Designing a minibinder against the secretion system chaperone SscA

The target is the secretion system chaperone SscA from Enterobacterales, and the binder is a 94-residue minibinder.

Target sequence: MNIQPSDAVTNFMRRGGSLQMLAKMDPQDLALVYEYTVQLCQGGEYDGAKRLLNLLVRLDHWNFSYWLTLGLCYQQTADFHQAIYCFSRAGQIQLDDPRPACSAGECYLACGNTDYAEKAFRRALSWCNSHPQWVQEQLQAERGLAALLLEVPHV
Starting binder: RRREASRALISFLRAFAEVSADADDDDDDDDDGDDDDDAFDQFAIIILAFILQYRSGKISPEELKRSLRRLVDAASKISPAAARLVARVLRALS

In silico complex, binder last:
């Protein structure tokens, strides 16, 4: 975790707080925070969830679930560029997971960027590779490609 | 007690999430001072760290309350929003 606190916060930490305490939070403890953010998302409270998820990615920027969920929250509020950035970060962490590419495809489609939407859905399908665990993502990507054929003639 | 720590954690999470719901809410009644968003987030991380350490048993309830009171004093001059957040967590510990 790489946090650069202000001078006043740094002075507080040196007088009674441990920098090690802030720099090394147990991932299991962060899971409790993450579970709460998932509940906010399920309840449609996306602005609050986005604030907490932005805190979580600052604390552990190598966590796939934080980035994927943050992207999903941005998608739900039609912040498609921010969502696509989050999905890009998630895809860099778990390269063979089709979920970021599926969701990015939907965001590109919503933006009217049919070329990037098609590329994203085809990338998602390549990772699904007919594995049973990815059947929902495969259906999602296939529906996305079908929608592109109906909206824009493809030769 | 794990139940008290869990209540403090939930109070923090709810309060932190609600700050964005008030838009650009600057609740500093006494001072129109410059709020540093990075400083607010840094204080929020410190509060969270104390609560999680308390929940895991690494610090006592007295240590937690003492540390949070010091945070209120430190935050009052830098980020009044963070000071209100800490005070809300302290009330949940009562």
């Amino acid at each position: 975790m790489n946090i650069q606190p202000s001078d006043a916060v740094t002075n507080f930490m040196r007088r009674g707080g441990s920098l090690q305490m802030l720099a090394k939070m147990d991932p299991q403890d962060l899971a409790l925070v993450y579970e709460y953010t998932v509940q906010l998302c399920q309840g449609g409270e996306y602005d609050g969830a986005k604030r907490l998820l932005n805190l979580l990615v600052r604390l552990d920027h190598w966590n796939f679930s934080y980035w994927l969920t943050l992207g999903l929250c941005y998608q739900q509020t039609a912040d498609f560029h921010q969502a696509i950035y989050c999905f890009s970060r998630a895809g860099q962490i778990q390269l063979d997971d089709p979920r970021p590419a599926c969701s990015a495809g939907e965001c590109y489609l919503a933006c009217g960027n049919t070329d990037y939407a098609e590329k994203a859905f085809r990338r998602a399908l390549s990772w699904c590779n007919s594995h049973p665990q990815w059947v929902q993502e495969q259906l999602q990507a296939e529906r996305g490609l079908a929608a592109l054929l109906l909206e824009v003639p493809h030769v | 007690r794990r139940r008290e720590a869990s209540r403090a954690l939930i109070s923090f999470l709810r309060a932190f999430a609600e700050v964005s719901a008030d838009a650009d809410d600057d609740d500093d009644d006494d001072d129109d001072g410059d709020d540093d968003d990075d400083a607010f987030d840094q204080f929020a991380i410190i509060i969270l760290a104390f609560i999680l350490q308390y929940r895991s048993g690494k610090i006592s309830p007295e240590e937690l309350k003492r540390s949070l009171r010091r945070l209120v004093d430190a935050a009052s001059k830098i980020s009044p929003a963070a000071a209100r957040l800490v005070a809300r967590v302290l009330r949940a510990l009562s």

Everything below, structures and binding outcomes alike, was computed from models of the two proteins together; nothing was measured.

The starting design served as the first current lead, meaning the best design so far. There was reason to expect that mutating Ile45 to Asp, Ile46 to Phe and Arg70 to Ile together would make binding to the target much weaker, so the lead stayed. In the lead, Ile45 on the binder's second helix packed against the target's Leu55 and Leu59, and neighboring Ile46 against Phe12, Met13 and Leu22. Arg70, on the third helix, had no steady contact. The model found no trustworthy placement for the new binder. A likely contributor is the negative charge of Asp45 among greasy leucines, though three changes came at once.

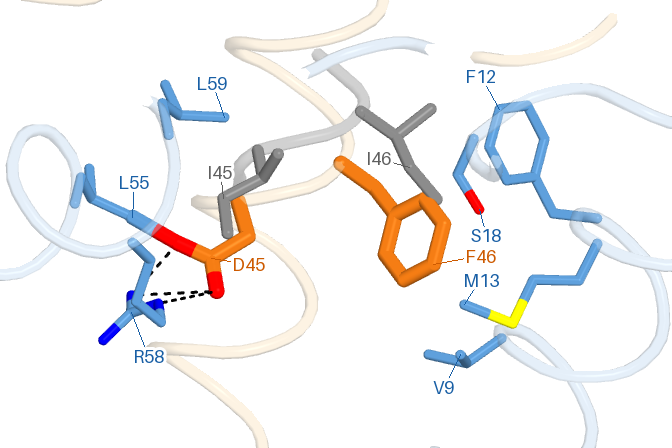
Ile45 to Asp and Ile46 to Phe, with old side chains in gray, new ones in orange and target residues, including Phe12, Met13, Leu55 and Leu59, in blue. The close-ups each come from a single predicted structure, whose polar contacts are dashed; the text follows the consensus of the predictions, so the two can differ.

Binding to the target under Leu48 to Tyr plus Arg55 to Ala was predicted to be badly impaired, and this candidate was dropped. Both residues are on the second helix. Leu48 had packed against the target's Val33, and Arg55 had laid its long side chain against Leu32. With the mutations, the model could not settle on a docked arrangement, so there are no new contacts to read. Tyr is bulkier than Leu and carries a polar hydroxyl, which may have suited the spot beside Val33 poorly, but the Arg55 change could be equally responsible.

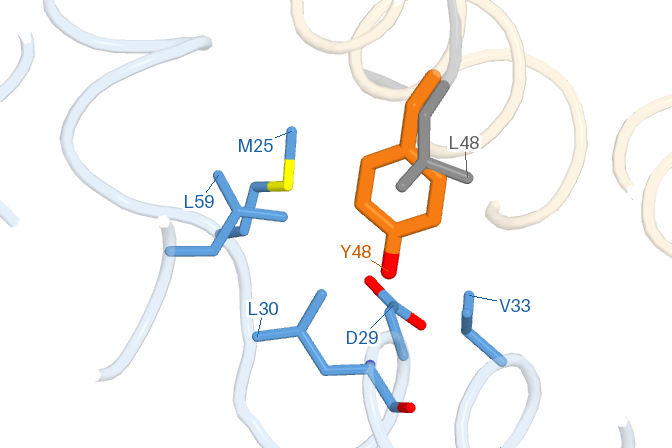
Leu48 to Tyr, laid onto the earlier design's pose, with the target's Met25, Asp29, Leu30, Val33 and Leu59.

In this binder, Asp41 to Leu with Ile78 to Arg was predicted to leave binding about the same, and the current lead was kept. Asp41, on the second helix, had formed a salt bridge with the target's Arg58. Leu41 packed against Leu55 and Arg58 instead. Ile78, on the third helix, had no steady contact, and Arg78 only grazed Met13. The binder also shifted, with Leu48 moving from Val33 to Met25. One reading is that greasy packing on Leu55 made up for the lost charge pair.

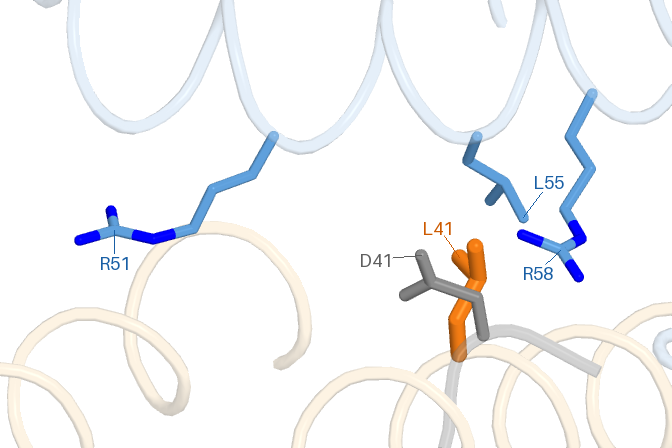
Asp41 to Leu, with the target's Arg51, Leu55 and Arg58.

It was Gln42 to Met together with Arg55 to Leu that was being evaluated next, and the result was predicted to be a much looser binder of the target than the current lead, which stayed in place. Gln42, on the second helix, had no steady contact; Met42 made only light ones with the target's Thr10, Leu19 and Arg58. Arg55 lost its packing on Leu32, and Leu55 of the binder found nothing to replace it. Leu is shorter than Arg, so it may simply not have reached. The whole pose moved as well, so the blame can't be divided.

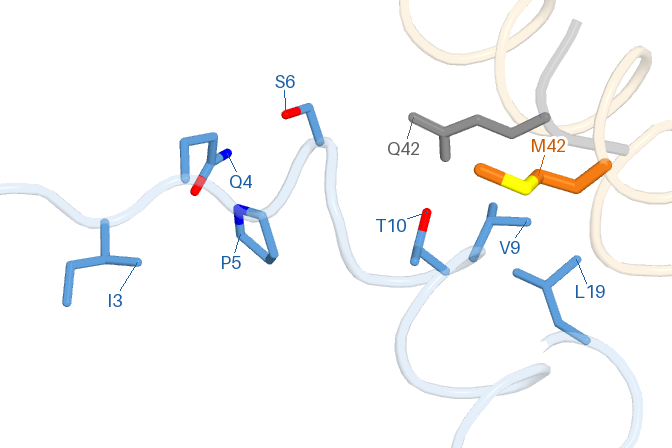
Gln42 to Met, with the target's Ile3, Pro5, Val9, Thr10 and Leu19 among the residues drawn.

Following Ala17 to Tyr, Asp38 to Gln and Leu52 to Tyr, the target was predicted to be bound far worse than by the current lead, so none of the three was carried forward. Ala17, on the first helix, had sat against the target's Gly48. On the second helix, Asp38 had paired with Arg58 and Leu52 had packed on Asp29. The model gave no reliable pose for the triple mutant. Putting a large Tyr where small Ala met small Gly may have caused a clash, but the other two mutations are also candidates for blame.

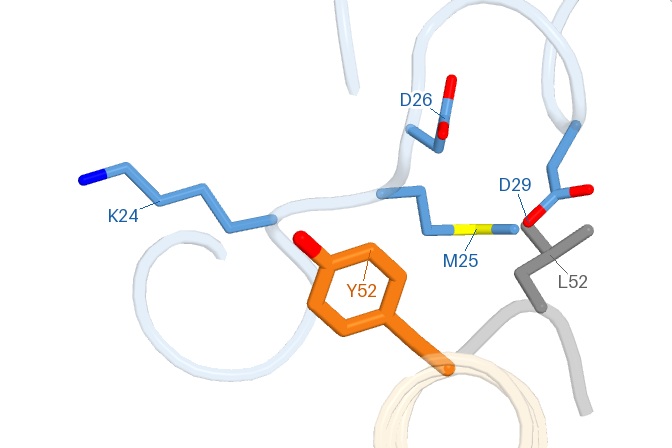
Leu52 to Tyr, with the target's Lys24, Met25, Asp26 and Asp29.

There was reason to expect that Ile45 to Phe, Ala49 to Ile and Gln53 to Asn, all on the second helix, would make binding to the target much weaker, and the lead did not change. Phe45 kept Ile45's packing on the target's Leu55 and Leu59 and added Leu22. Ile49 also packed on Leu22, where Ala49 had only grazed Met21 and Met25. Asn53 gained packing on Met21. Yet the binder shifted: Asp41 lost its salt bridge with Arg58, Ile10 lost Tyr36 and Leu48 lost Val33. The added bulk at 45 and 49 may have pushed the helix out of place.

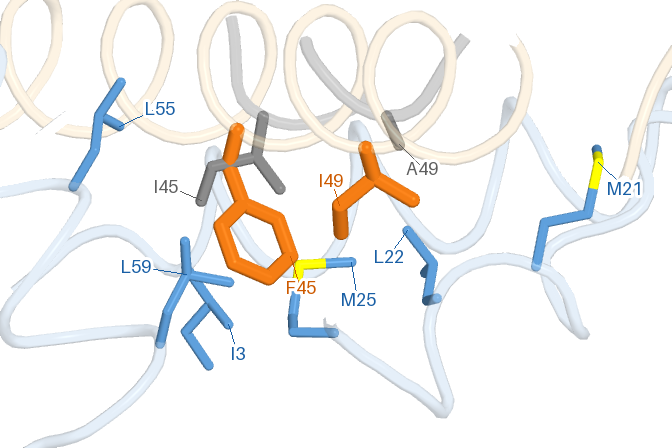
Ile45 to Phe and Ala49 to Ile, with the target's Met21, Leu22, Met25, Leu55 and Leu59 among the residues drawn.

Binding to the target under Phe40 to Leu, Asp41 to Leu and Ile78 to Arg was predicted to be improved, and this candidate became the current lead. Asp41 to Leu and Ile78 to Arg had come out about level as a pair, so the gain points to Phe40 to Leu, at least in their company. The contacts don't show why: residue 40, on the second helix, grazed the target's Arg51 both before and after. Elsewhere, Arg55 exchanged Leu32 for a salt bridge with Asp29, and Leu52 packed on Met25. Both contacts had also appeared in the failed Phe45 candidate, so they aren't a full explanation.

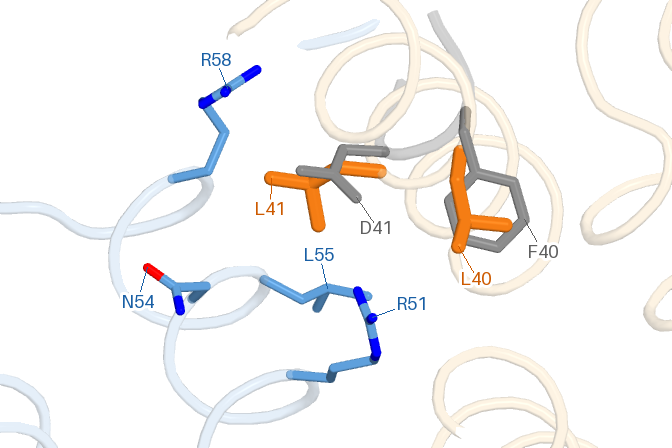
Phe40 to Leu and Asp41 to Leu, with the target's Arg51, Asn54, Leu55 and Arg58.

In this binder, Leu13 to Met with Phe16 to His was predicted to reduce binding severely, and the lead held. Both positions are on the first helix. Leu13 packed against the target's Val33 and Tyr36, and Phe16 against Arg51, Leu52 and Leu55. No dependable pose emerged for the double mutant. His is more polar than Phe, so it was probably a poor match for the two leucines, though the Met change was never separated from it.

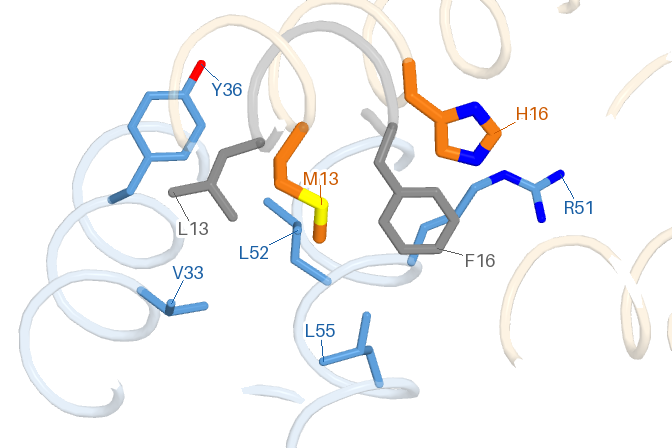
Leu13 to Met and Phe16 to His, laid onto the earlier design's pose, with the target's Val33, Tyr36, Arg51, Leu52 and Leu55.

It was Asp38 to Asn plus Gln53 to Asp that was tried next, and the resulting binder was predicted to be a looser binder of the target than the current lead, which was retained. Asp38 had a salt bridge with the target's Arg58; Asn38 only brushed it. Gln53 had lightly touched Lys24, and Asp53 made no steady contact. Asn is close to Asp in size but has no charge, so the lost charge pair is a plausible cause.

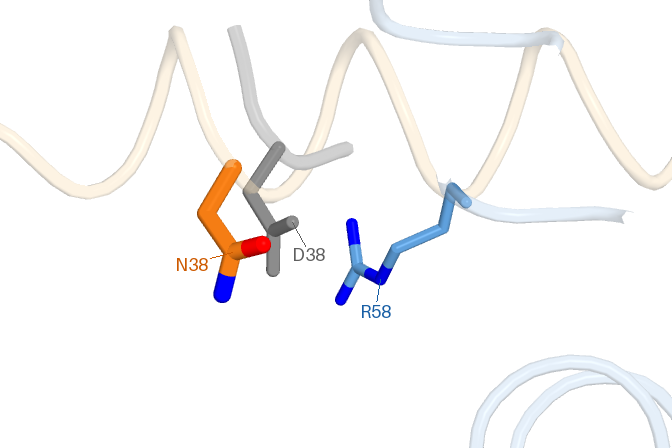
Asp38 to Asn, with the target's Arg58.

Following Leu9 to Tyr and Leu48 to Val, the target was predicted to be bound far worse than by the current lead, and both mutations were set aside. Leu9, on the first helix, had no steady contact in the lead, while Leu48 packed on the target's Met25 and Val33. The modeled complex was too uncertain to give new contacts. Val is smaller than Leu and may have filled the space beside Met25 and Val33 less well, but a large Tyr arrived at the same time.

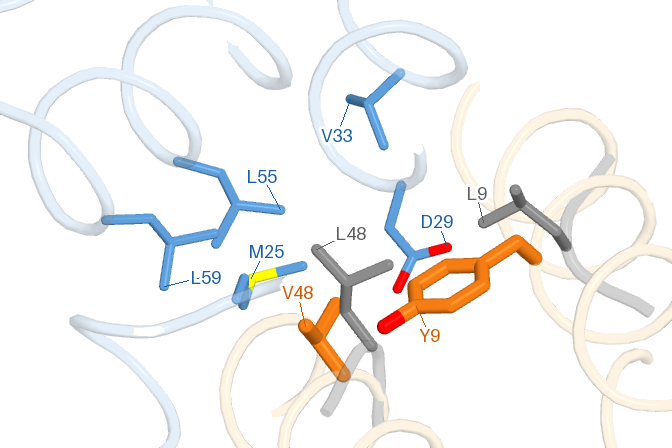
Leu9 to Tyr and Leu48 to Val, with the target's Met25, Asp29, Val33, Leu55 and Leu59.

There was reason to expect that Gln53 to Ile and Lys58 to Arg would make binding to the target much weaker, so the lead stayed put. Gln53 and Lys58, the latter in a loop, had each lightly touched the target's Lys24. Ile53 brushed Leu22 instead, and Arg58 of the binder touched nothing steadily. Other binder residues even gained packing: Phe12 and Leu48 on Leu55, and Ile45 on Leu19. The contacts don't explain so large a predicted loss.

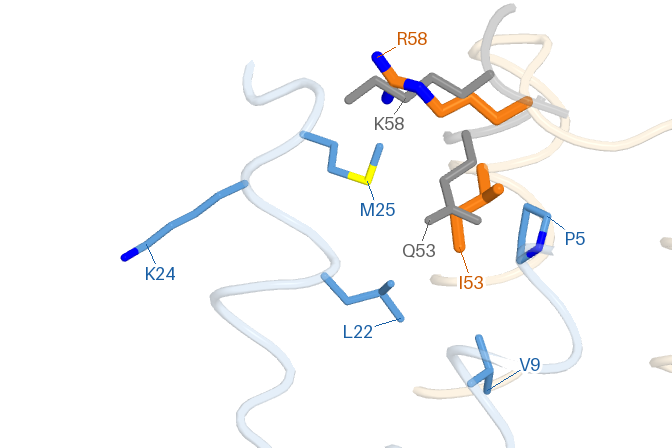
Gln53 to Ile and Lys58 to Arg, with the target's Pro5, Val9, Leu22, Lys24 and Met25.

Binding to the target under Ile45 to Ser and Lys77 to Arg was predicted to be severely impaired, and the lead was unchanged. Ile45 had packed on the target's Leu55, Arg58 and Leu59; Ser45 kept only Leu59. Residue 77, on the third helix, had no steady contact either way. The pose shifted, and Leu13 and Ala17 lost their packing on Val33 and Gly48. Ser is small and polar, so it probably left the leucines poorly covered.

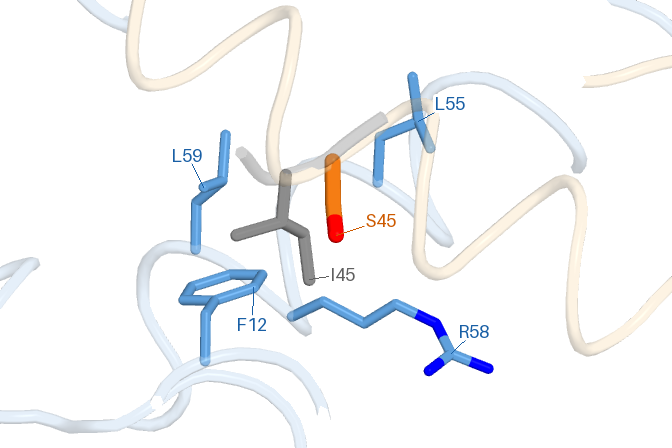
Ile45 to Ser, with the target's Phe12, Leu55, Arg58 and Leu59.

In this binder, Ser20 to Asn with Asp38 to Glu was predicted to boost binding, and the candidate became the current lead. Ser20, on the first helix, had hydrogen-bonded to the target's Arg51, which Asn20 merely grazed. Glu38 kept the salt bridge with Arg58. Leu48 gained packing on Leu55, while Ile46 lost Met13. Keeping the negative charge at 38 fits the result, since uncharged Asn had fared worse there, but the contacts don't show which mutation brought the gain.

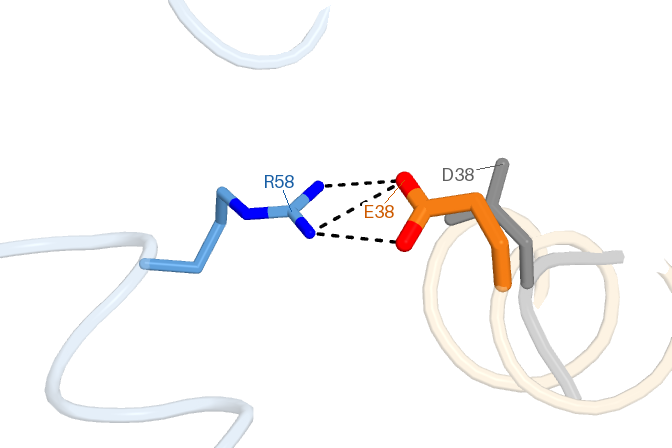
Asp38 to Glu, with the target's Arg58.

It was Leu13 to Lys plus Arg14 to Gln that was being evaluated here, and the result was predicted to be a far looser binder of the target than the current lead, which remained. Leu13 packed on the target's Val33 and Tyr36, and Arg14 beside it on the first helix grazed Tyr36. The model offered no convincing pose. A charged Lys is a likely misfit where Leu had met a greasy Val.

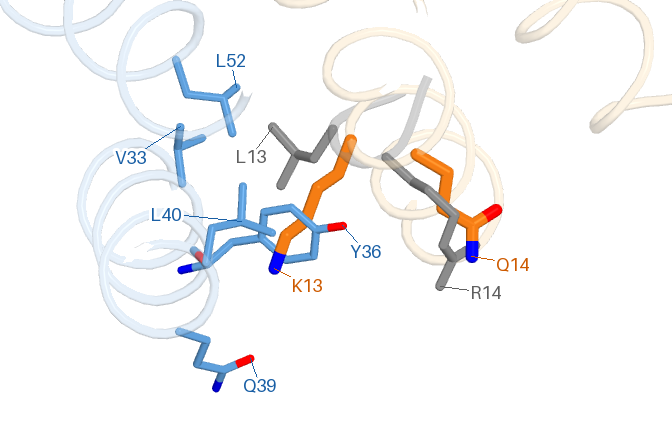
Leu13 to Lys and Arg14 to Gln, laid onto the earlier design's pose, with the target's Val33, Tyr36, Gln39, Leu40 and Leu52.

Following Phe12 to Ile, Leu48 to Ser and Lys58 to Ser, the target was predicted to be bound far worse than by the current lead, and the candidate was discarded. Leu48 had packed on the target's Met25 and Leu55. The binder's Phe12, on the first helix, had only grazed Leu55, and Lys58 had only grazed Lys24. Docking could not be modeled with any certainty. Of the three, swapping greasy Leu48 for small, polar Ser looks the most costly, though nothing isolates it.

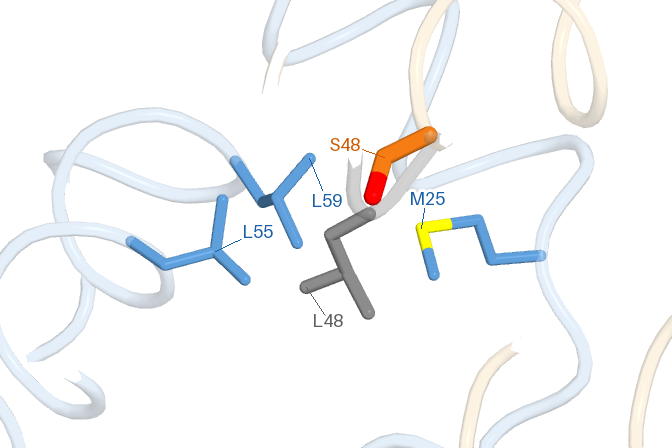
Leu48 to Ser, with the target's Met25, Leu55 and Leu59.

There was reason to expect that Val19 to Leu, Ile45 to Trp and Ala49 to Trp would make binding to the target weaker, and the lead kept its place. Trp49 packed on the target's Pro5, Ala8, Leu22 and Met25, far more than Ala49 had reached. Trp45 held Leu59 and gained Leu22 but lost Leu55 and Arg58. On the first helix, Val19's packing on Arg51 gave way to a hydrogen bond from Leu19's backbone. The pose shifted, perhaps to make room for two large aromatic side chains.

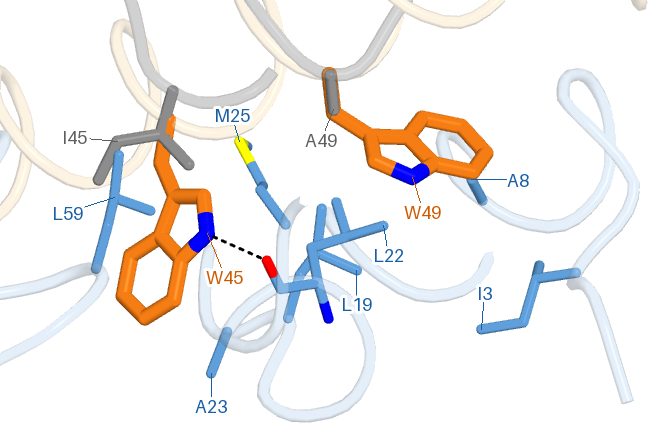
Ile45 to Trp and Ala49 to Trp, with the target's Ala8, Leu22, Met25 and Leu59 among the residues drawn.

Binding to the target under Leu13 to Tyr, Arg14 to Ala and Ile45 to Tyr was predicted to be badly impaired, so the lead was not replaced. Leu13 had packed on the target's Val33 and Tyr36, Arg14 had grazed Tyr36, and Ile45 had covered Leu55, Arg58 and Leu59. No pose could be trusted. Two bulky, partly polar Tyr side chains may have been too much for these packed positions, but the mutations can't be told apart.

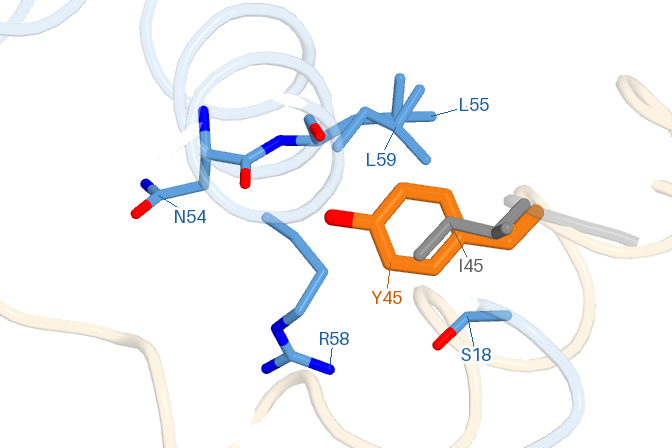
Ile45 to Tyr, laid onto the earlier design's pose, with the target's Ser18, Asn54, Leu55, Arg58 and Leu59.

The best design overall was therefore the one that added Ser20 to Asn and Asp38 to Glu to the earlier Phe40 to Leu, Asp41 to Leu and Ile78 to Arg. It was predicted to bind far better than the starting design.

Final binder: RRREASRALISFLRAFAEVNADADDDDDDDDDGDDDDEALLQFAIIILAFILQYRSGKISPEELKRSLRRLVDAASKRSPAAARLVARVLRALS

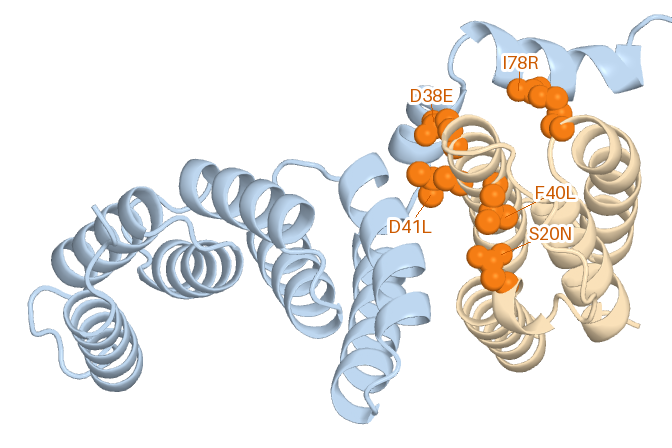
The whole final complex, with the target in pale blue, the binder in pale orange and the side chains that differ from the start as orange spheres.

For this target, the predictions favor a binder whose first two helices cover a greasy surface edged with charge. Leu13 sits on the target's Val33 and Tyr36, and Phe16 on Arg51, Leu52 and Leu55. Ile45 covers Leu55, Arg58 and Leu59, while Leu48 reaches Met25 and Leu55. These positions seem to need greasy side chains of about their present size. Every replacement tried at 13, 45 and 48, whether polar, charged, aromatic or, at 13 and 48, merely a different aliphatic shape, came out worse, though always alongside other mutations.

Charge matters at particular points. Position 38 seems to want a negative side chain facing Arg58: Glu was in the best design, while Asn and Gln appeared in weaker ones. Position 41 could give up its own negative charge for Leu without a predicted loss. Arg55 is worth keeping, since both Ala and Leu appeared in much weaker candidates, and in the final model it pairs with Asp29. Leu at 40 is favored too, for reasons the contacts don't reveal.

The predictions advise against bulk at Ala17 and Ala49, and against changing Gln53, though none of those mutations was tested alone. They also caution against counting contacts as success: several candidates gained packing and were still predicted to bind worse, often after the whole binder had shifted.